Side-chain edits in a minibinder for a barstar domain protein

The target is a barstar (barnase inhibitor) domain-containing protein from Actinomycetes.

Target sequence: MNFQVYVLVNEEYGDVVVAAEEIEGFFVAPEAENSKVVFHGVSEVSEERTVIEEGVLKIVDFRRQKVGEYYIGRVILGEREAGSPGGPATRVPCRFFGDRCDCPGAAKVWRRWAMGGIVEGEWLRWPAIEHCSWLHVVQNAWFTAGHRAARYGANDIVYLNGSNIYNKASFYCAFGEAVNGPGGYMGSNLDAMADCMSSNCGDGALAKIIWRDFEVSQRLLECSFVEAILDIMHEKQVDVDAC

Starting binder, a 67-residue miniprotein: MKEIRRLVYQSASLLMKEDHPSILSAAVEAISFEPEGIKKLVKAMEERKEKLSPELKELLEKLKKEI

Here is the predicted structure of the unmutated complex.
């Protein structure tokens, strides 16, 4: 069953402007040429106004609960484009005046997120090139859920599997999950990770990381990045047991 | 009033893009647009001002003028 994952809301009045199954032209490569945004599979579209000054794009799950959010600002709605009556997806072209999301893989991750039930290790089922897309969604969803930049897990020892850490994004996916559970966030860059590590919502403090297959991580990652991670862990009094 | 709402949203968006999670927590609270939440956001940005991009520093100054 298809459902409307994307809900454009007029924040000024709180009303739904567009509810759609898919969005085209919003999740784009960083250097992509500016193009129109198109909502596909539209089930709701406001007929009262075509100009929205404070548009917010919400990502919702199958229960219609907000799981992600993007501020858009001004939106101009184009005319509804329909195929045959009762045919495939209705389209609504738009102009977004705010920035688009520069993570092109995020749309696929959001569709998975909207189904709920994120399990341990699920990010590994995605190609390594998409780990940055997973991480982007983790960050957005974490704060949309009202969580803080902090350690929530209660375990004083966490485990990393170095054979799964293909790139920088893979590391942050692994570490966030190890500390905060499936879909967990512990930063997406070194400064952000250090910030998250300075706060605890759970019992005690993180004491040790057991980094299994560490040699594999060293081969896959830049030496300077691994050294920076270890420096931060030392600074935060977290013992790293490389094995 | 509308200007401060826009500034808070713009700040939250850029803070997320640049990944300033401690400040972003304050920005999310500021979306209630209560004066106390906005002051917390400004305080959090000031405490980490040296790490802010020029764009975030500009938003900080605009926010300070609105409170």
């Amino acid at each position: 069953m298809n459902f409307q994952v994307y809900v454009l809301v007029n924040e000024e009045y709180g009303d739904v402007v567009v509810a759609a199954e898919e969005i085209e032209g919003f999740f784009v490569a960083p250097e992509a040429e500016n193009s129109k945004v198109v909502f596909h599979g539209v089930s709701e579209v406001s007929e009262e106004r075509t100009v929205i000054e404070e548009g917010v794009l919400k990502i919702v799950d199958f229960r219609r609960q907000k799981v992600g959010e993007y501020y858009i600002g001004r939106v101009i709605l184009g005319e509804r484009e329909a195929g045959s009556p009762g045919g495939p997806a209705t389209r609504v072209p738009c102009r977004f005046f705010g920035d688009r999301c520069d993570c092109p893989g995020a749309a696929k991750v959001w569709r998975r997120w909207a189904m709920g039930g994120i399990v341990e290790g699920e990010w590994l089922r995605w190609p390594a090139i998409e780990h940055c897309s997973w991480l982007h969604v983790v960050q957005n969803a974490w704060f949309t859920a009202g969580h803080r930049a902090a350690r929530y897990g209660a375990n004083d020892i966490v485990y990393l599997n170095g054979s799964n850490i293909y790139n920088k994004a893979s590391f942050y996916c692994a570490f966030g999950e190890a500390v905060n559970g499936p879909g967990g966030y512990m930063g997406s860059n070194l400064d952000a990770m250090a910030d998250c590590m300075s706060s605890n919502c759970g019992d005690g403090a993180l004491a040790k990381i057991i980094w299994r297959d560490f040699e594999v991580s060293q081969r896959l990652l830049e030496c300077s990045f691994v050294e920076a991670i270890l420096d931060i862990m030392h600074e935060k009094q977290v013992d790293v047991d490389a094995c | 009033m509308k200007e401060i709402r826009r500034l808070v949203y713009q700040s939250a968006s850029l803070l997320m893009k640049e990944d300033h999670p401690s400040i972003l927590s304050a920005a999310v609270e500021a979306i209630s647009f209560e004066p106390e939440g906005i002051k917390k956001l400004v305080k959090a940005m000031e405490e980490r001002k040296e790490k802010l991009s020029p764009e975030l520093k500009e938003l900080l100054e605009k926010l300070k003028k609105e409170i």

All structures and binding outcomes described here come from prediction, and none has been measured.

Introducing serine in place of Asp19 into the binder greatly lowers its predicted affinity relative to the parent, the best design so far. From the loop between the binder's first two helices, Asp19 hydrogen-bonds to the target's Gln139, Tyr185 and Ser188, including the Ser188 backbone. The serine variant yields no reliable complex, probably because a short hydroxyl side chain cannot stand in for a carboxylate that accepts hydrogen bonds from several directions.

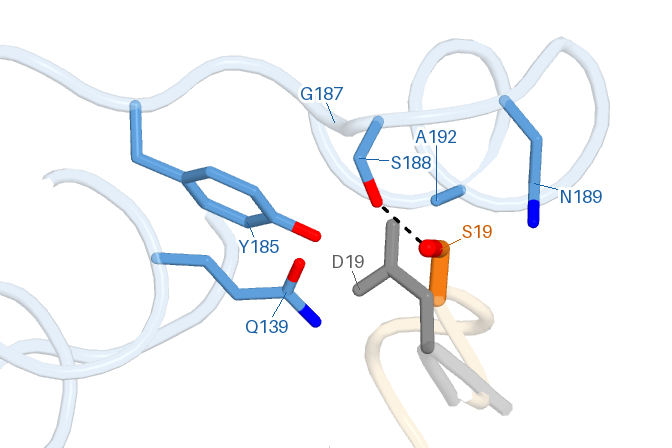
Serine (new, orange) in place of Asp19 (old, gray), with target residues in blue, including Gln139, Tyr185 and Ser188. Each close-up shows one of several predicted models, with close polar atoms joined by dashes; the discussion ignores those that don't recur across predictions.

With arginine in place of Pro21, the binder is predicted to hold the target far less firmly. Pro21, early in the second helix, nestles against the target's Ala149, Tyr185, Ala192 and Cys196. The variant cannot be placed with confidence, which suggests that this largely nonpolar recess does not accommodate a long, charged side chain.

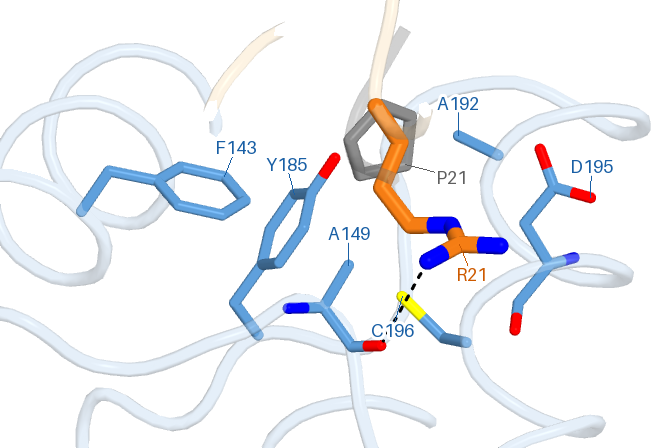
Arginine in place of Pro21, with the target's Ala149, Tyr185, Ala192 and Cys196.

Due to phenylalanine in place of Arg5 and alanine in place of Leu24, the modelled interaction is severely undermined. In the first helix, Phe5 rests against the target's Glu11, which arginine only grazes. In the second, Ala24 still meets the target's Phe143 but offers less nonpolar surface than leucine. The binder's Met16 also loses its packing against Gln139, while its Arg48 gains a salt bridge to Asp195. This trial cannot separate the effects of the two edits.

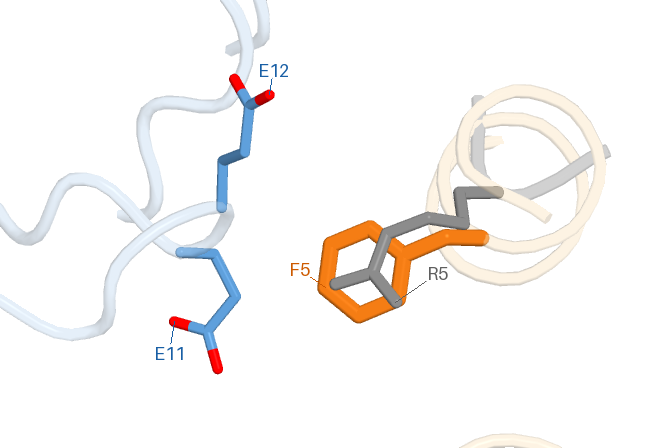
Phenylalanine in place of Arg5, with the target's Glu11 and Glu12.

As a result of tyrosine in place of Ser22 and asparagine in place of Leu24, predicted affinity decreases. Tyr22, like the serine, only brushes the target's Ala149 and Asp195. Asn24 stays against the target's Phe143, although a polar amide is presumably a poorer partner for the ring. New salt bridges from the binder's Arg5 to Glu54 and Arg48 to Asp195 do not make up the loss, which either edit could cause.

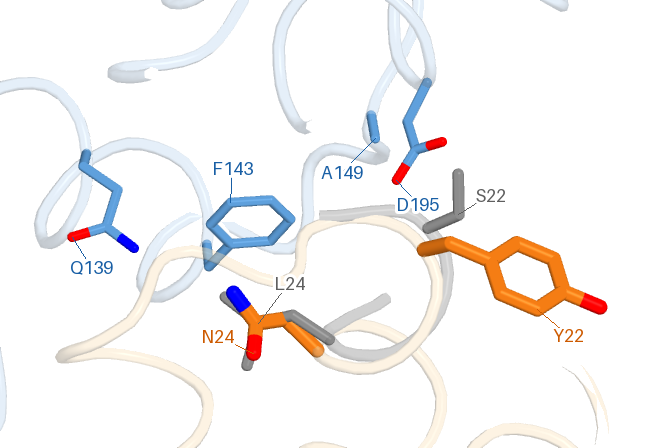
Asparagine in place of Leu24 and tyrosine in place of Ser22, with the target's Phe143, Ala149 and Asp195.

Assessed with arginine in place of Lys2 and glutamine in place of Pro21, the binder falls far below the parent in predicted binding. The parent's Lys2 forms a salt bridge with the target's Glu12, but the variant has no dependable pose to compare. Since arginine preserves that charge, suspicion falls on glutamine, another long polar residue in the proline's recess, though the effect is not isolated.

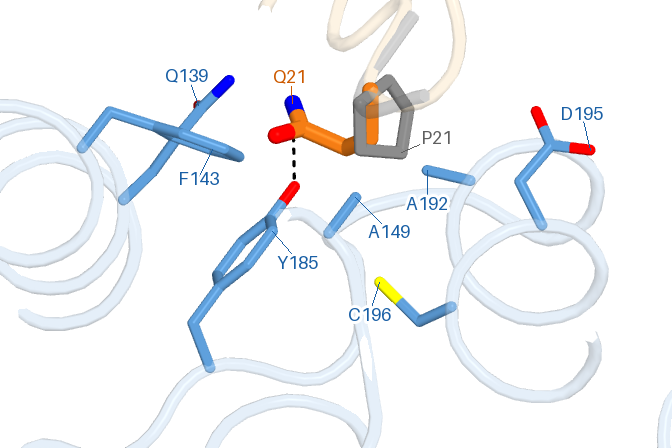
Glutamine in place of Pro21, with the target's Ala149, Tyr185, Ala192 and Cys196.

Introducing asparagine in place of Met16 sharply lowers the binder's predicted affinity. Late in the first helix, Met16 lies against the target's helical Gln139 and Asn140, and a backbone hydrogen bond joins it to Gln139. No credible complex emerges with asparagine. The long, flexible, nonpolar side chain probably supplies packing that a short amide cannot.

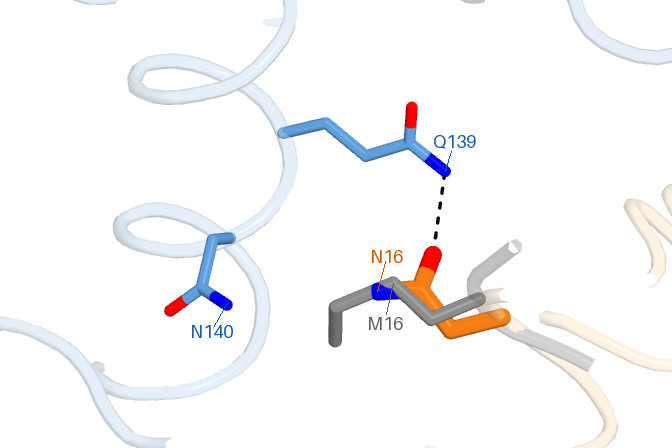
Asparagine in place of Met16, with the target's Gln139 and Asn140.

With glutamine in place of Glu18 and lysine in place of Arg48, the binder is expected to hold the target more firmly, and this design becomes the parent. Position 18 only skims the target's Asn189, before and after. In the third helix, Lys48 forms a salt bridge with the target's Asp195, which the parent's arginine hardly reaches, and the binder's Lys17 now pairs with Asp99. Both the new pairings and the removal of a negative charge could help against this acidic target, so neither edit can claim the gain alone.

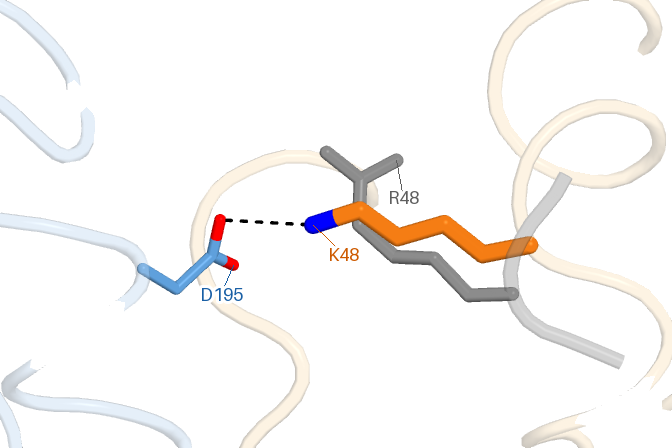
Lysine in place of Arg48, with the target's Asp195.

Due to glycine in place of Asp19 and glutamate in place of Lys65, the predicted interaction is badly weakened. Gly19 loses the hydrogen bonds to the target's Gln139, Tyr185 and Ser188, leaving only glancing contact with Asn189 and Ala192. Position 65, in the fourth helix, makes no lasting contact in either form. Given the serine result, loss of the aspartate is the likelier cause.

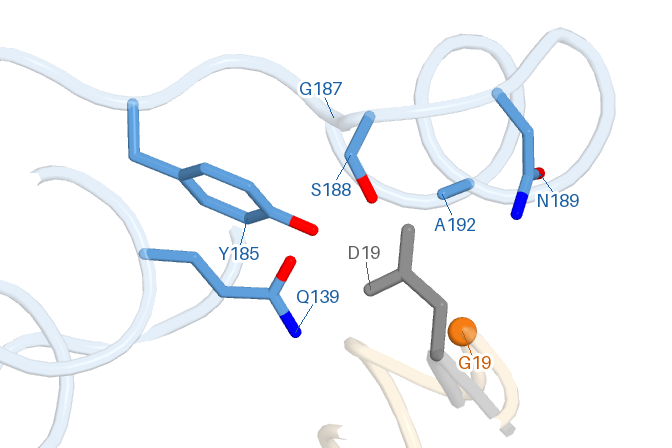
Glycine in place of Asp19, with the target's Gln139, Tyr185, Ser188, Asn189 and Ala192.

As a result of isoleucine in place of Phe33, computed affinity decreases. Neither residue at this binder loop position touches the target consistently, so the contacts do not explain the decline. The ring may help support the binder's own fold.

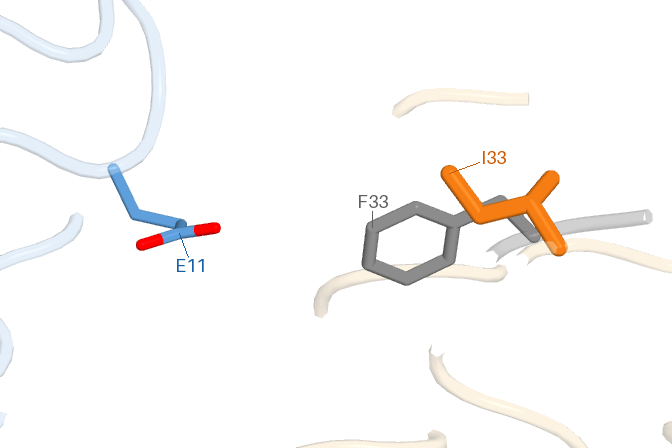
Isoleucine in place of Phe33, with the target's Glu11.

Assessed with glutamate in place of Ala26, the binder outperforms the parent in predicted binding and replaces it. Alanine at this second-helix position has no stable contact with the target, whereas Glu26 forms a salt bridge with Arg148 on a target loop. The gain most likely comes from reaching this basic residue with a side chain of suitable length and opposite charge.

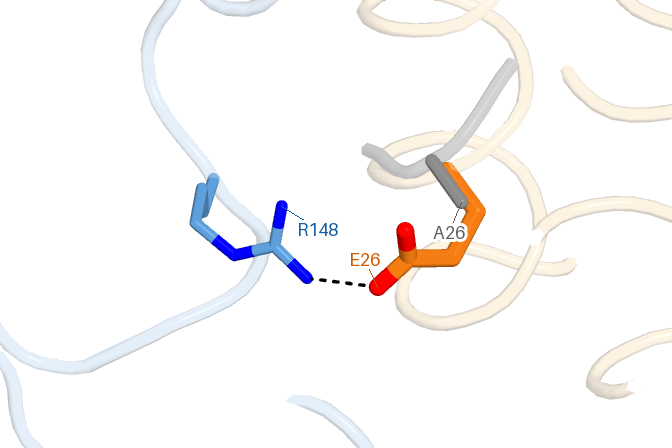
Glutamate in place of Ala26, with the target's Arg148.

Introducing leucine in place of Lys2 lowers the binder's predicted affinity. Lys2 lies along the target's Glu12 and forms a salt bridge with it, while Leu2 makes no persistent contact. The start of the first helix appears to benefit from a positive charge facing this acidic loop.

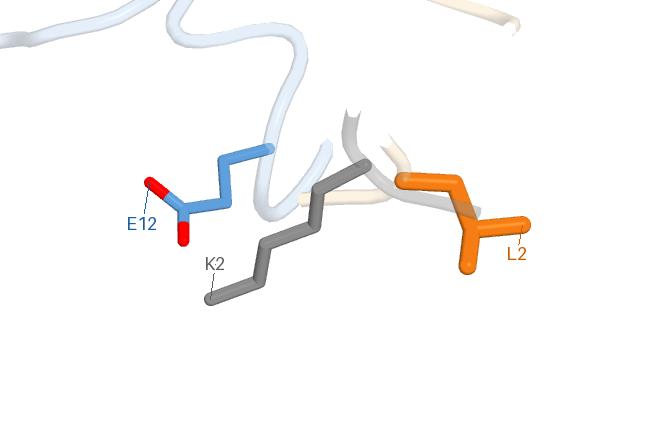
Leucine in place of Lys2, with the target's Glu12.

With tyrosine in place of both Arg6 and Lys48, the binder is predicted to hold the target much less firmly. Tyr6, in the first helix, exchanges a salt bridge with the target's Glu54 for a hydrogen bond to Glu53, and Tyr48 loses the pairing with Asp195. The binder's Arg5 shifts from Glu11 to Glu54, its Gln10 leaves Tyr71, and its Lys17 leaves Asp99. Removing positive charges opposite acidic residues plausibly explains the decline, but each edit's share is unknown.

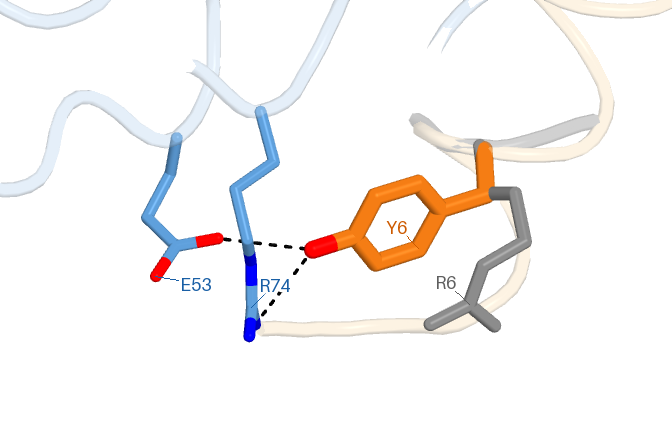
Tyrosine in place of Arg6, with the old binder laid onto the new pose and the target's Glu53 and Arg74 shown.

Due to arginine in place of Tyr9 and phenylalanine in place of Leu41, the modelled interaction is essentially undisturbed, and the parent is kept. Tyr9, midway along the first helix, packs against the target's Glu11, Val56 and Tyr71. Arg9 keeps the Tyr71 contact, gives up Val56 and forms salt bridges with Glu11 and Glu69, while the binder's Arg5 loses its bridge to Glu11. Position 41, in the third helix, engages the target in neither form. Charge pairing seems to compensate for lost aromatic packing.

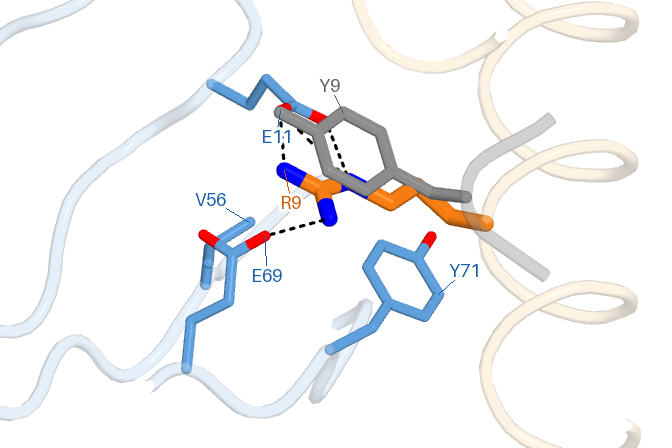
Arginine in place of Tyr9, with the target's Glu11, Val56, Glu69 and Tyr71.

As a result of alanine in place of Pro21, predicted affinity holds about level, and the parent again stays. Ala21 retains contact with the target's Tyr185 and Ala192 but no longer packs against Ala149, Asp195 or Cys196. Meanwhile, the binder's Met16 gains packing against Phe143, and its Asp19 against Tyr185. Set beside the arginine and glutamine variants, this suggests that the recess needs a compact nonpolar residue, which need not be proline.

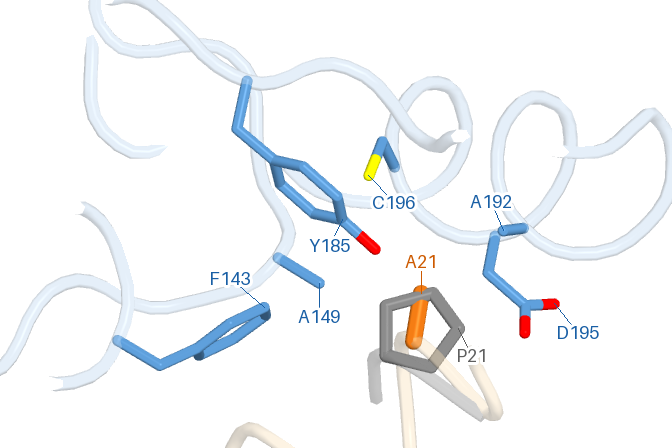
Alanine in place of Pro21, with the target's Ala149, Tyr185, Ala192, Asp195 and Cys196.

Assessed with alanine in place of Leu24 as the only edit, the binder greatly underperforms the parent in predicted binding. Ala24 loses steady contact with the target's Phe143. The binder's Met16 and Pro21 now touch that ring, but Met16 gives up its packing against Gln139 and Asn140. Leucine's nonpolar bulk thus appears necessary to cover Phe143, and its loss may well account for the earlier paired trials at this position.

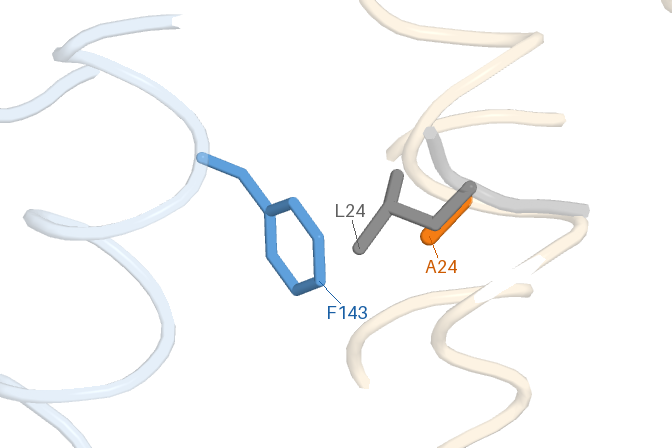
Alanine in place of Leu24, with the target's Phe143.

The best design overall carries glutamine in place of Glu18, glutamate in place of Ala26 and lysine in place of Arg48. It is predicted to bind far better than the starting design, with a confidently modelled interface.

Final sequence: MKEIRRLVYQSASLLMKQDHPSILSEAVEAISFEPEGIKKLVKAMEEKKEKLSPELKELLEKLKKEI

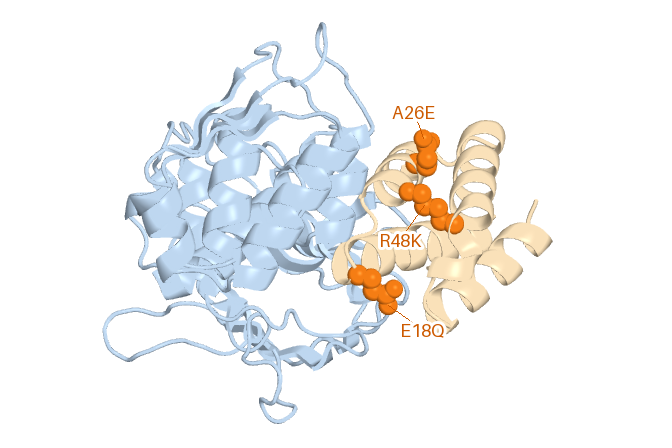
The final complex, with the target in pale blue, the binder in pale orange and the side chains that differ from the start as orange spheres.

Against this target, the predictions favor a closely fitted core. Binder position 19 is best served by aspartate, hydrogen-bonding to the target's Gln139, Tyr185 and Ser188. Position 16 calls for a long nonpolar side chain against Gln139 and Asn140, position 21 for a compact one against Tyr185 and Ala192, and position 24 for a bulky aliphatic one against Phe143, which the untested binder residue Val28 also contacts.

Around that core, the predictions favor complementary charge: lysine at binder position 2 for the target's Glu12, glutamate at 26 for Arg148 and, on evidence from paired edits only, basic residues at 6 and 48 for Glu54 and Asp195. Position 9 appears to accept either tyrosine or arginine. The changes to avoid are shortening the side chain at 16, 19 or 24, placing a long polar residue at 21, removing positive charges that face the target's acidic residues, and assuming that a residue without steady target contact, such as the binder's Phe33, can be freely replaced.